Interviewer: The target is a bacterial Rieske (2Fe-2S) protein: MGEFIKAINKSDVPANEGRVIEVKGKQIALFNVEGKICAIDNICVHRGGPLGEGSLDGTIVTCPWHGWQYDVTTGVSPVNPAAKVQTFPCKVEGNDILVEV

The starting binder is a nanobody: QVQLQESGGGLEQPGGSLRLSCATSGVFSELLNMGWYRQAPGKQRELVATFYVDFPPQYADFVEGRFTISRDNAKNTVYLQMNGLRPEDTAVYYCHAILRGPDGRRAGNYWGQGTQVTVSS

A model of the two together, with the target as the first chain:
């Protein structure tokens, strides 16, 4: 229904790392979870910290500001199920990571 | 160099109690979160209880009111009072902290070496 838009080169997102990108004015955090690309809202629910700059341990990202955590595959906090961020569909075509906002 | 030191594990009978302690030492700028996870053989590590900054203490559903987390901020120490112990509580219990190192840049995860809790069947 929506449109997939190129966000970044796959080669620019090393395994177990995240990146902050912007698509249609929305800040998105992309993560490379052992080869699988996951996309979530970049804005931490707590105070807006940039989740794409957080450390990734397995599927769990830690917000760099105050340490709130989210599972990047679901957007849901492993500690507080009511704390969640939006996830976005994404796909890889060649060296392109595409995201639907 | 941050170290998390657990103590208080051991062998207990069903219905018994244990109190775990974890002291955080070393050089760091800000201690943000402290809590406890556990891992039984062949299972994934799972949350037991934790303090998050600006959020009430959280407990896993399986705790069912039997455990209480508390902290002494002056000593950078977190405690887990475990009452009503059951054989399924048998696991290695790991202290977990989220803190900033001395450079103050970004929050990171730190883990203790774990303390064994064994509840006889």
């Amino acid at each position: 229904m929506g449109e997939f838009i190129k966000a970044i080169n796959k080669s620019d997102v090393p395994a177990n790392e995240g990146r902050v990108i912007e698509v249609k004015g929305k800040q998105i955090a992309l993560f490379n979870v052992e080869g699988k690309i996951c996309a979530i809202d970049n804005i931490c629910v707590h105070r807006g910290g940039p989740l794409g700059e957080g450390s990734l341990d397995g599927t769990i990202v830690t917000c760099p500001w105050h340490g709130w955590q989210y599972d990047v595959t679901t957007g849901v906090s492993p500690v507080n199920p009511a704390a969640k961020v939006q996830t976005f569909p994404c796909k890889v075509e060649g060296n392109d990571i595409l995201v639907e906002v | 160099q941050v170290q998390l030191q657990e103590s208080g594990g051991g062998l207990e009978q069903p219905g018994g109690s244990l109190r775990l302690s974890c002291a955080t030492s070393g050089v760091f700028s800000e201690l943000l979160n402290m809590g406890w996870y556990r891992q039984a053989p062949g299972k994934q590590r799972e949350l037991v209880a934790t303090f998050y900054v600006d959020f009430p203490p959280q407990y896993a559903d399986f705790v069912e009111g039997r455990f209480t987390i508390s902290r002494d901020n002056a000593k950078n120490t977190v405690y887990l009072q475990m009452n009503g112990l059951r054989p399924e509580d048998t696991a290695v219990y790991y202290c977990h902290a989220i803190l900033r190192g001395p450079d103050g840049r970004r929050a990171g995860n730190y883990w203790g070496q774990g303390t064994q809790v064994t509840v006889s069947s």

Where do they meet?

Designer: The nanobody's binding loops, CDR1 to CDR3, surround the target's Thr62 to Gln69 stretch. CDR2 also reaches target His46, Arg47, Val79 and Asn80, while CDR3 reaches target Glu53 and Ser55. Numbering is sequential along each chain, with no antibody scheme. Structures and outcomes are computed rather than measured, with each substitution's effect inferred from how a prediction model scores the interface. Every mutant is made from, and compared with, the best design so far, called the template.

Interviewer: What happens with Asn33Asp and Ala107Leu?

Designer: Asn33 in CDR1 hydrogen-bonds to the target's Gly67 backbone, and Ala107 in CDR3 rests on target Pro64, their backbones hydrogen-bonded. The mutant is predicted to bind far more weakly, with no reliable placement. Charge beside a backbone or crowding by leucine could be responsible.

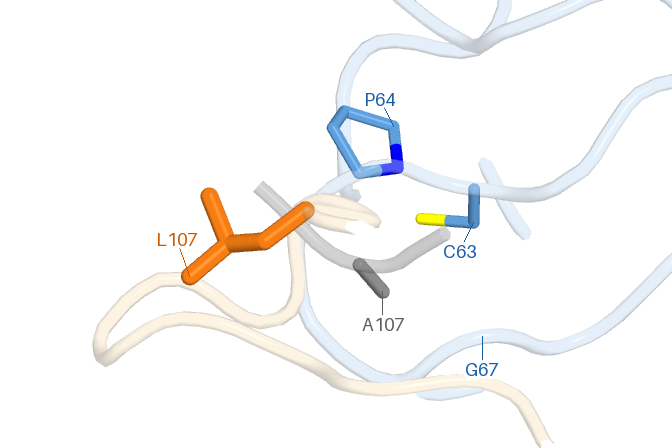
Ala107Leu overlaid on the template pose, with the old side chain gray, the new orange, and target Cys63, Pro64 and Gly67 blue. Each close-up shows one of several predicted models, with close polar atoms joined by dashes; only those that persist from model to model count as bonds in the text.

Interviewer: And Val53Ser with Arg100Asn?

Designer: Val53 in CDR2 touches target His66 and hydrogen-bonds through its backbone to target Trp68. Arg100 in CDR3 lies against target Trp65 and bonds to its backbone. This pair is far inferior by the score, and its docking is uncertain. Both replacements may offer too little surface to those rings.

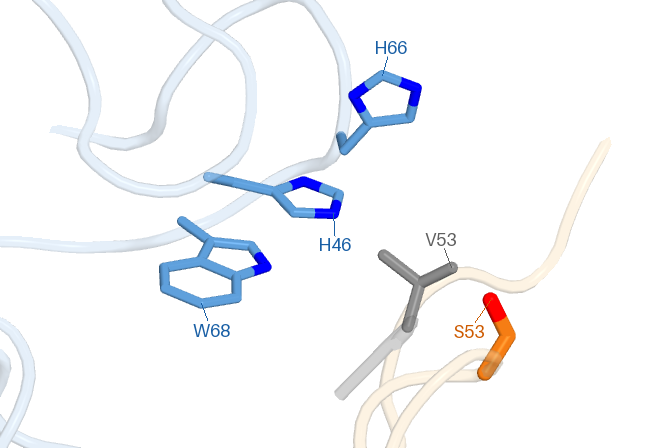
Val53Ser beside target His46, His66 and Trp68.

Interviewer: What about Tyr52Gln?

Designer: Tyr52 in CDR2 contacts target Trp68 and Val79 and hydrogen-bonds to the Gln69 backbone. The mutant is predicted to bind more tightly and becomes the template. Glutamine keeps only the Trp68 contact, and binder Asn33 loses its hydrogen bond, so the contacts don't explain the gain.

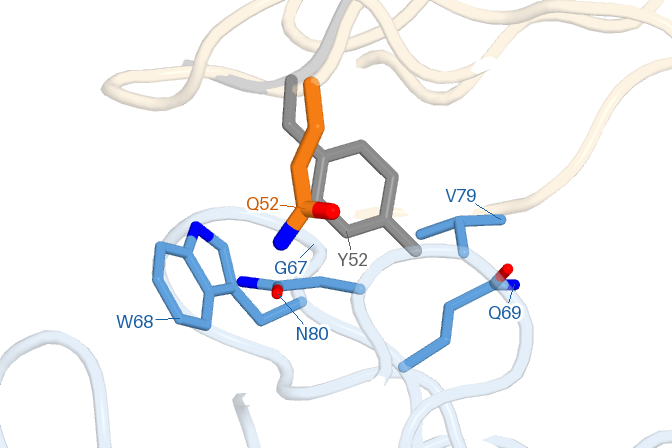
Tyr52Gln beside target Trp68, Gln69 and Val79.

Interviewer: How does Ile98Val fare?

Designer: Ile98 in CDR3 spans target Thr62, Gly67 and Gln69. Shortening it is predicted to destabilize the complex. Valine reaches only Thr62, a loss that probably outweighs binder Asn33's restored bond and binder Arg106's new packing against target Glu53.

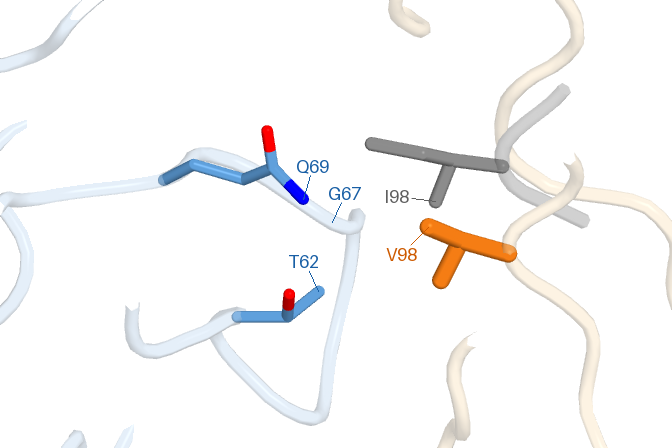
Ile98Val beside target Thr62, Gly67 and Gln69.

Interviewer: And Asn109Pro?

Designer: Asn109 in CDR3 hydrogen-bonds to target Thr62 and Gln69. Predicted binding is far weaker, with no dependable pose. Proline cannot make those side-chain bonds, and its rigid ring may not suit this template's loop.

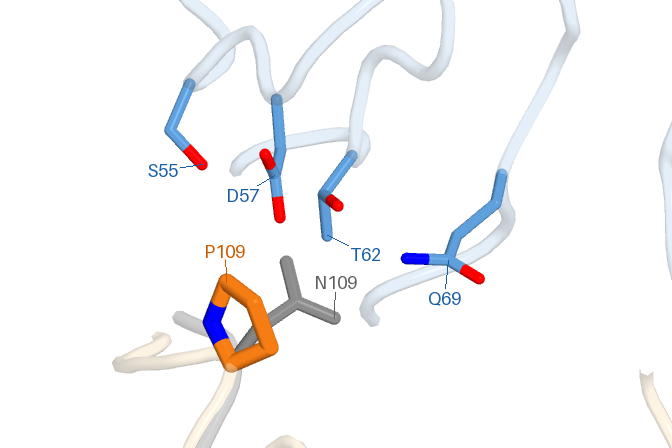
Asn109Pro overlaid on the template pose, near target Thr62 and Gln69.

Interviewer: What do Ile98Tyr and Arg100Lys do together?

Designer: Ile98 covers the target's Thr62, Gly67 and Gln69 patch, and Arg100 holds target Trp65. The score rates this mutant far inferior, and its position is unresolved. Tyrosine may be too bulky, or lysine may miss arginine's bonding geometry.

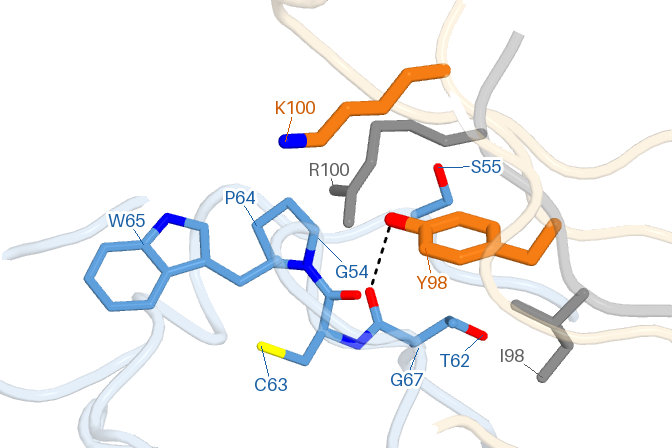
Ile98Tyr and Arg100Lys near target Thr62, Trp65 and Gly67.

Interviewer: And Gln52Tyr with Gln58Glu?

Designer: Within CDR2, Gln52 touches target Trp68 and Gln58 touches target Val79. The pair is predicted to destabilize the complex greatly, leaving no trustworthy pose. Since tyrosine merely restores the starting residue, suspicion falls on a negative charge beside nonpolar Val79.

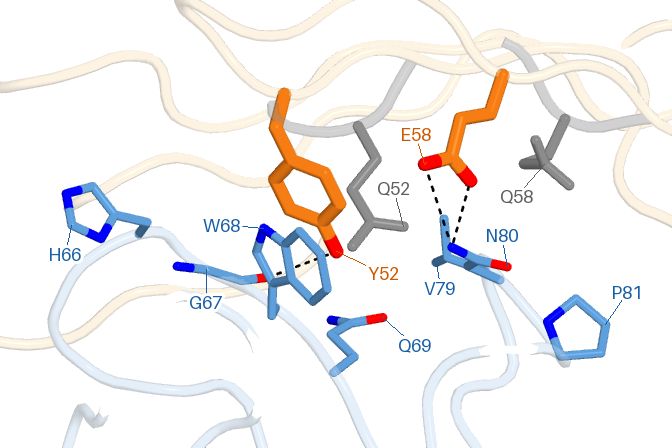
Gln52Tyr and Gln58Glu near target Trp68, Val79 and Asn80.

Interviewer: What about Asp54Thr and Arg105Tyr?

Designer: Asp54 in CDR2 packs against and hydrogen-bonds to target His46, and forms a salt bridge with target Arg47. Arg105 in CDR3 only grazes target Pro64. The mutant is predicted to bind far more weakly and cannot be placed reliably. Losing the salt bridge is a plausible cause, though either substitution could contribute.

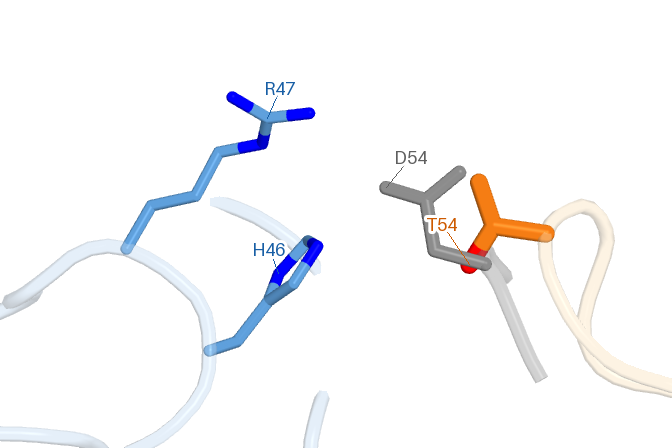
Asp54Thr overlaid on the template pose, near target His46 and Arg47.

Interviewer: And Asp54Trp alone?

Designer: It replaces the same partner of target His46 and Arg47. The result is far inferior by the score, without a settled pose. A large neutral ring probably cannot stand in for a compact acid.

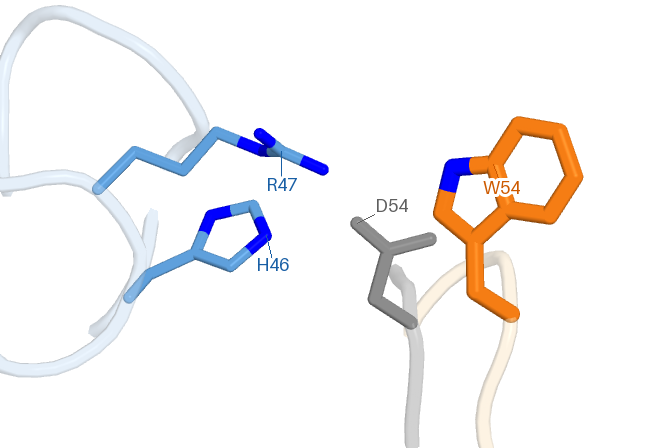
Asp54Trp beside target His46 and Arg47.

Interviewer: What about Asp54Asn?

Designer: This keeps aspartate's shape beside target His46 and Arg47 but removes its charge. Predicted binding is again far weaker, and docking uncertain. Because asparagine can still hydrogen-bond, this suggests that the negative charge itself matters.

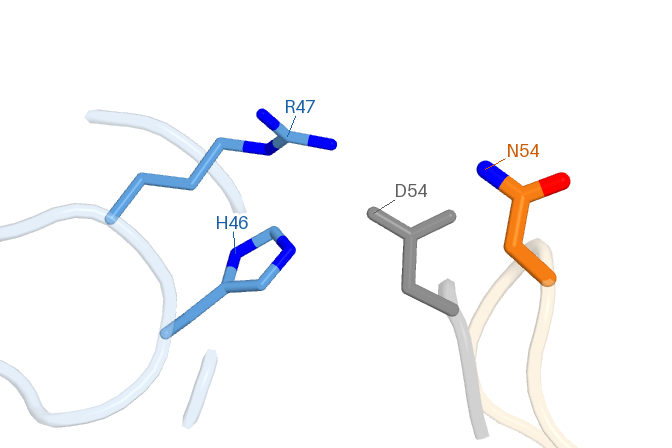
Asp54Asn overlaid on the template pose, near target His46 and Arg47.

Interviewer: How do Val53Arg and Arg106His fare?

Designer: Val53 meets target His66 and Trp68. Arg106 in CDR3 hydrogen-bonds to the target's Glu53 backbone and leans on its Pro64. The prediction is a greatly destabilized complex with no clear arrangement. Arginine may crowd valine's space, while histidine may fall short of Glu53.

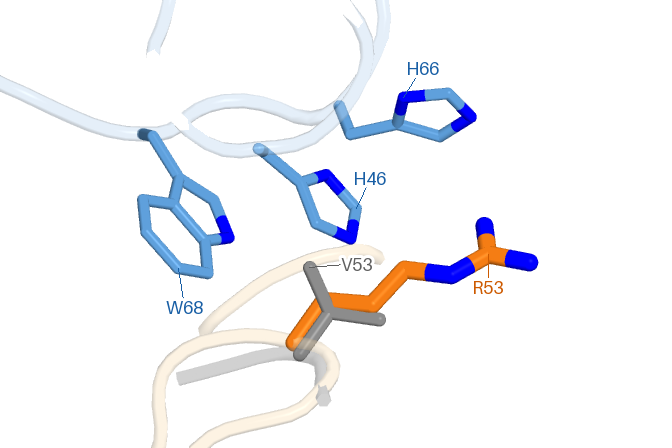
Val53Arg beside target His46, His66 and Trp68.

Interviewer: And Leu32Val with Ile98Arg?

Designer: Leu32 in CDR1 touches target His66, and Ile98 covers the patch around target Gly67. By the score the mutant is far inferior, and it lacks a reliable pose. Valine may lose reach, or arginine may bury an unpaired charge.

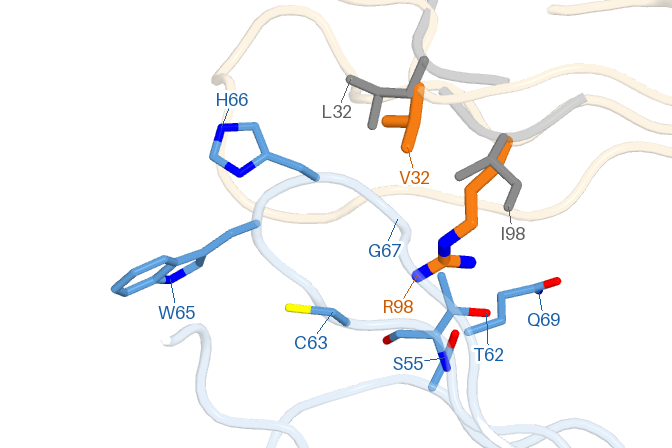
Leu32Val and Ile98Arg overlaid on the template pose, near target Thr62, His66 and Gly67.

Interviewer: What does Arg106Tyr do?

Designer: Arg106 links the target's Glu53 backbone and Pro64. The mutant is predicted to bind more weakly. Tyrosine keeps the Pro64 contact but drops the hydrogen bond, which likely needs arginine's reach. Elsewhere, binder Asn33 regains its bond and binder Gln58 leaves target Val79.

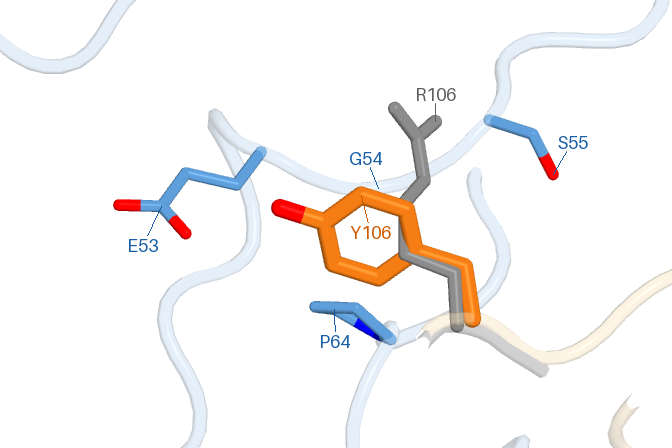
Arg106Tyr beside target Glu53, Ser55 and Pro64.

Interviewer: And Gln58Val with Gly108Leu?

Designer: Gln58 touches target Val79, while Gly108 in CDR3 has no consistent partner. The pair is superior by the score and becomes the template. Val58 keeps the Val79 contact, and Leu108 just brushes target Ser55. Binder Asn33 recovers its bond and binder Val53 gains target His46. Binder Ala107 shifts its backbone bond from target Pro64 to Ser55, and binder Arg106 leaves Pro64. A nonpolar match for Val79 or a less flexible CDR3 could explain the gain.

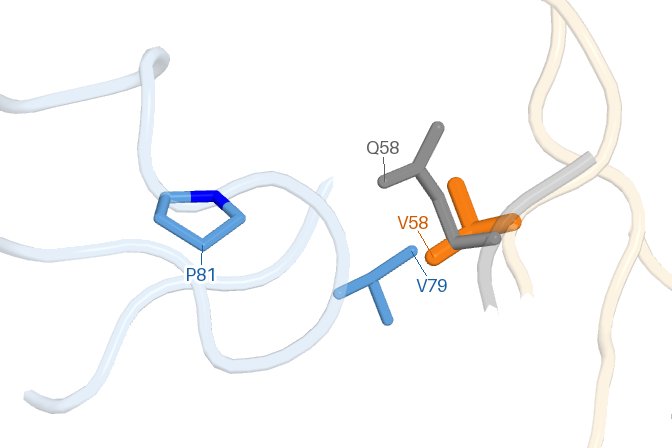
Gln58Val beside target Val79 and Pro81.

Interviewer: What about Val58Ile with Asn109Pro?

Designer: Val58 sits against target Val79, and Asn109 now hydrogen-bonds to target Asp57, Thr62 and Gln69. Together the substitutions are predicted to stabilize the complex, and both join the template. Ile58 contacts target Val79 and Asn80, while Pro109 rests on Thr62. Binder Arg106 returns to target Pro64, as does binder Ala107's backbone bond. Proline scored far worse on the earlier template, so perhaps neighboring Leu108 helps accommodate it, or isoleucine offsets its cost.

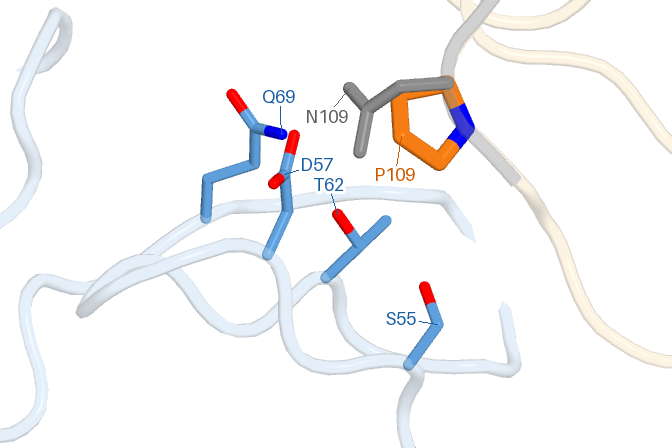
Asn109Pro beside target Asp57, Thr62 and Gln69.

Interviewer: How does Ile98Gly fare?

Designer: Ile98 still spans target Thr62, Gly67 and Gln69. This mutant is predicted to bind far more weakly. Glycine makes no lasting contact, probably leaving a gap. Binder Ala107 gains target His66, but binder Val53 and Arg106 lose target His46 and Ser55, respectively.

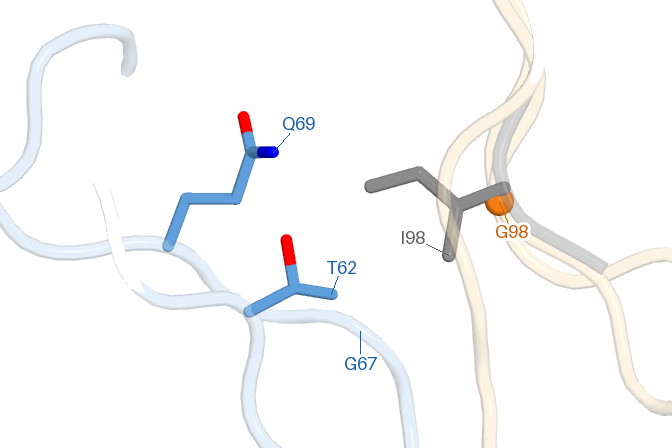
Ile98Gly beside target Thr62, Gly67 and Gln69.

Interviewer: And Phe55Gln with Ala107Glu?

Designer: Phe55 in CDR2 nestles against target Trp68, Asn80 and Ala82, and Ala107 holds target Pro64. The mutant is far inferior by the score, with no credible placement. Lost aromatic packing or a larger, charged residue against Pro64 could each account for that.

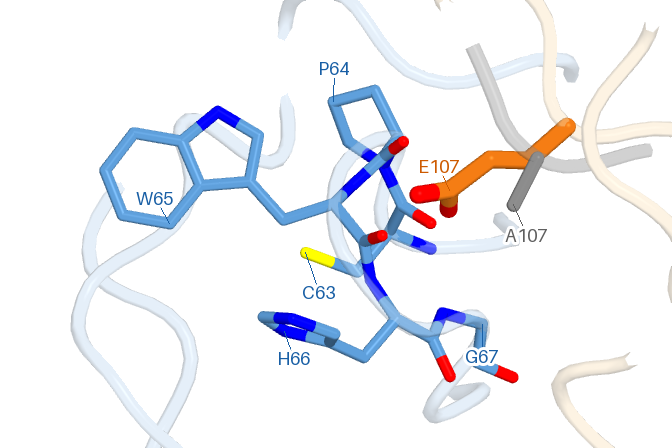
Ala107Glu overlaid on the template pose, near target Pro64, Trp65 and His66.

Interviewer: What about Gln52Phe with Arg106Lys?

Designer: In this template, Gln52 touches target Trp68 and Asn80, hydrogen-bonding to the latter. Arg106 bonds to the target's Glu53 backbone and contacts its Ser55 and Pro64. The pair is predicted to destabilize the complex greatly. Phe52 meets target Gly67, Trp68 and Val79, while Lys106 only skims Ser55. Binder Asn33 loses its bond, and binder Val53 loses target His46 and His66. The added ring apparently cannot compensate for the lost hydrogen bonds, though the two substitutions' effects are not separated.

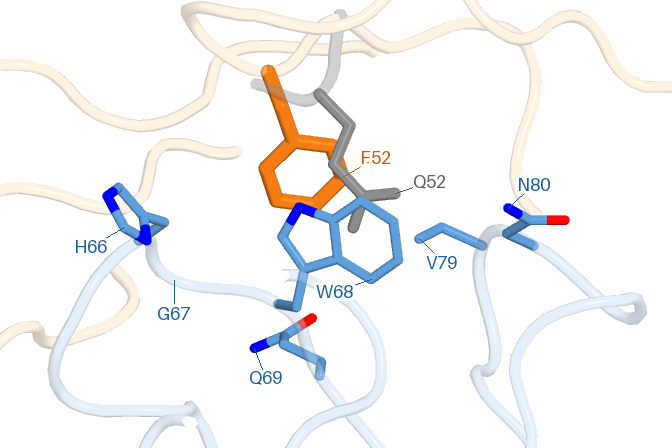
Gln52Phe beside target Gly67, Trp68, Val79 and Asn80.

Interviewer: Which design is best overall?

Designer: The one carrying Tyr52Gln, Gln58Ile, Gly108Leu and Asn109Pro, which has a confidently modelled interface and is predicted to bind far more tightly than the start: QVQLQESGGGLEQPGGSLRLSCATSGVFSELLNMGWYRQAPGKQRELVATFQVDFPPIYADFVEGRFTISRDNAKNTVYLQMNGLRPEDTAVYYCHAILRGPDGRRALPYWGQGTQVTVSS

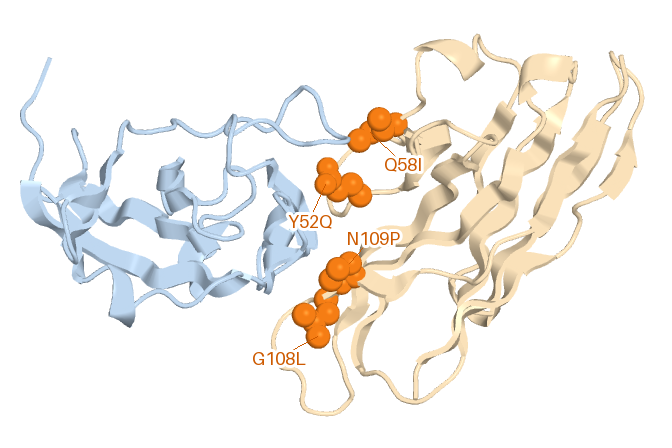
The whole final complex, with the target pale blue, the binder pale orange, and side chains that differ from the start as orange spheres.

Interviewer: So what does this target want from a binder?

Designer: Single substitutions give the clearest guidance. The predictions favor a compact acid at binder position 54 for target His46 and Arg47, and isoleucine at 98 to cover target Thr62, Gly67 and Gln69. They also favor arginine at 106 to reach the target's Glu53 backbone, and glutamine over tyrosine at 52, beside target Trp68.

Paired substitutions, less decisively, support nonpolar side chains on the binder: Val53 against the target's histidines, Phe55 against its Trp68, Ile58 against its Val79 and a small Ala107 against its Pro64. They also support keeping binder Asn33 and Arg100 to hydrogen-bond with the target's backbone. Binder Pro109 is favored only in the company of Leu108 and Ile58.

The predictions argue against neutralizing position 54 or shrinking 98, and more tentatively against bulkier residues at 98 or new charges at 33, 53, 58 and 107.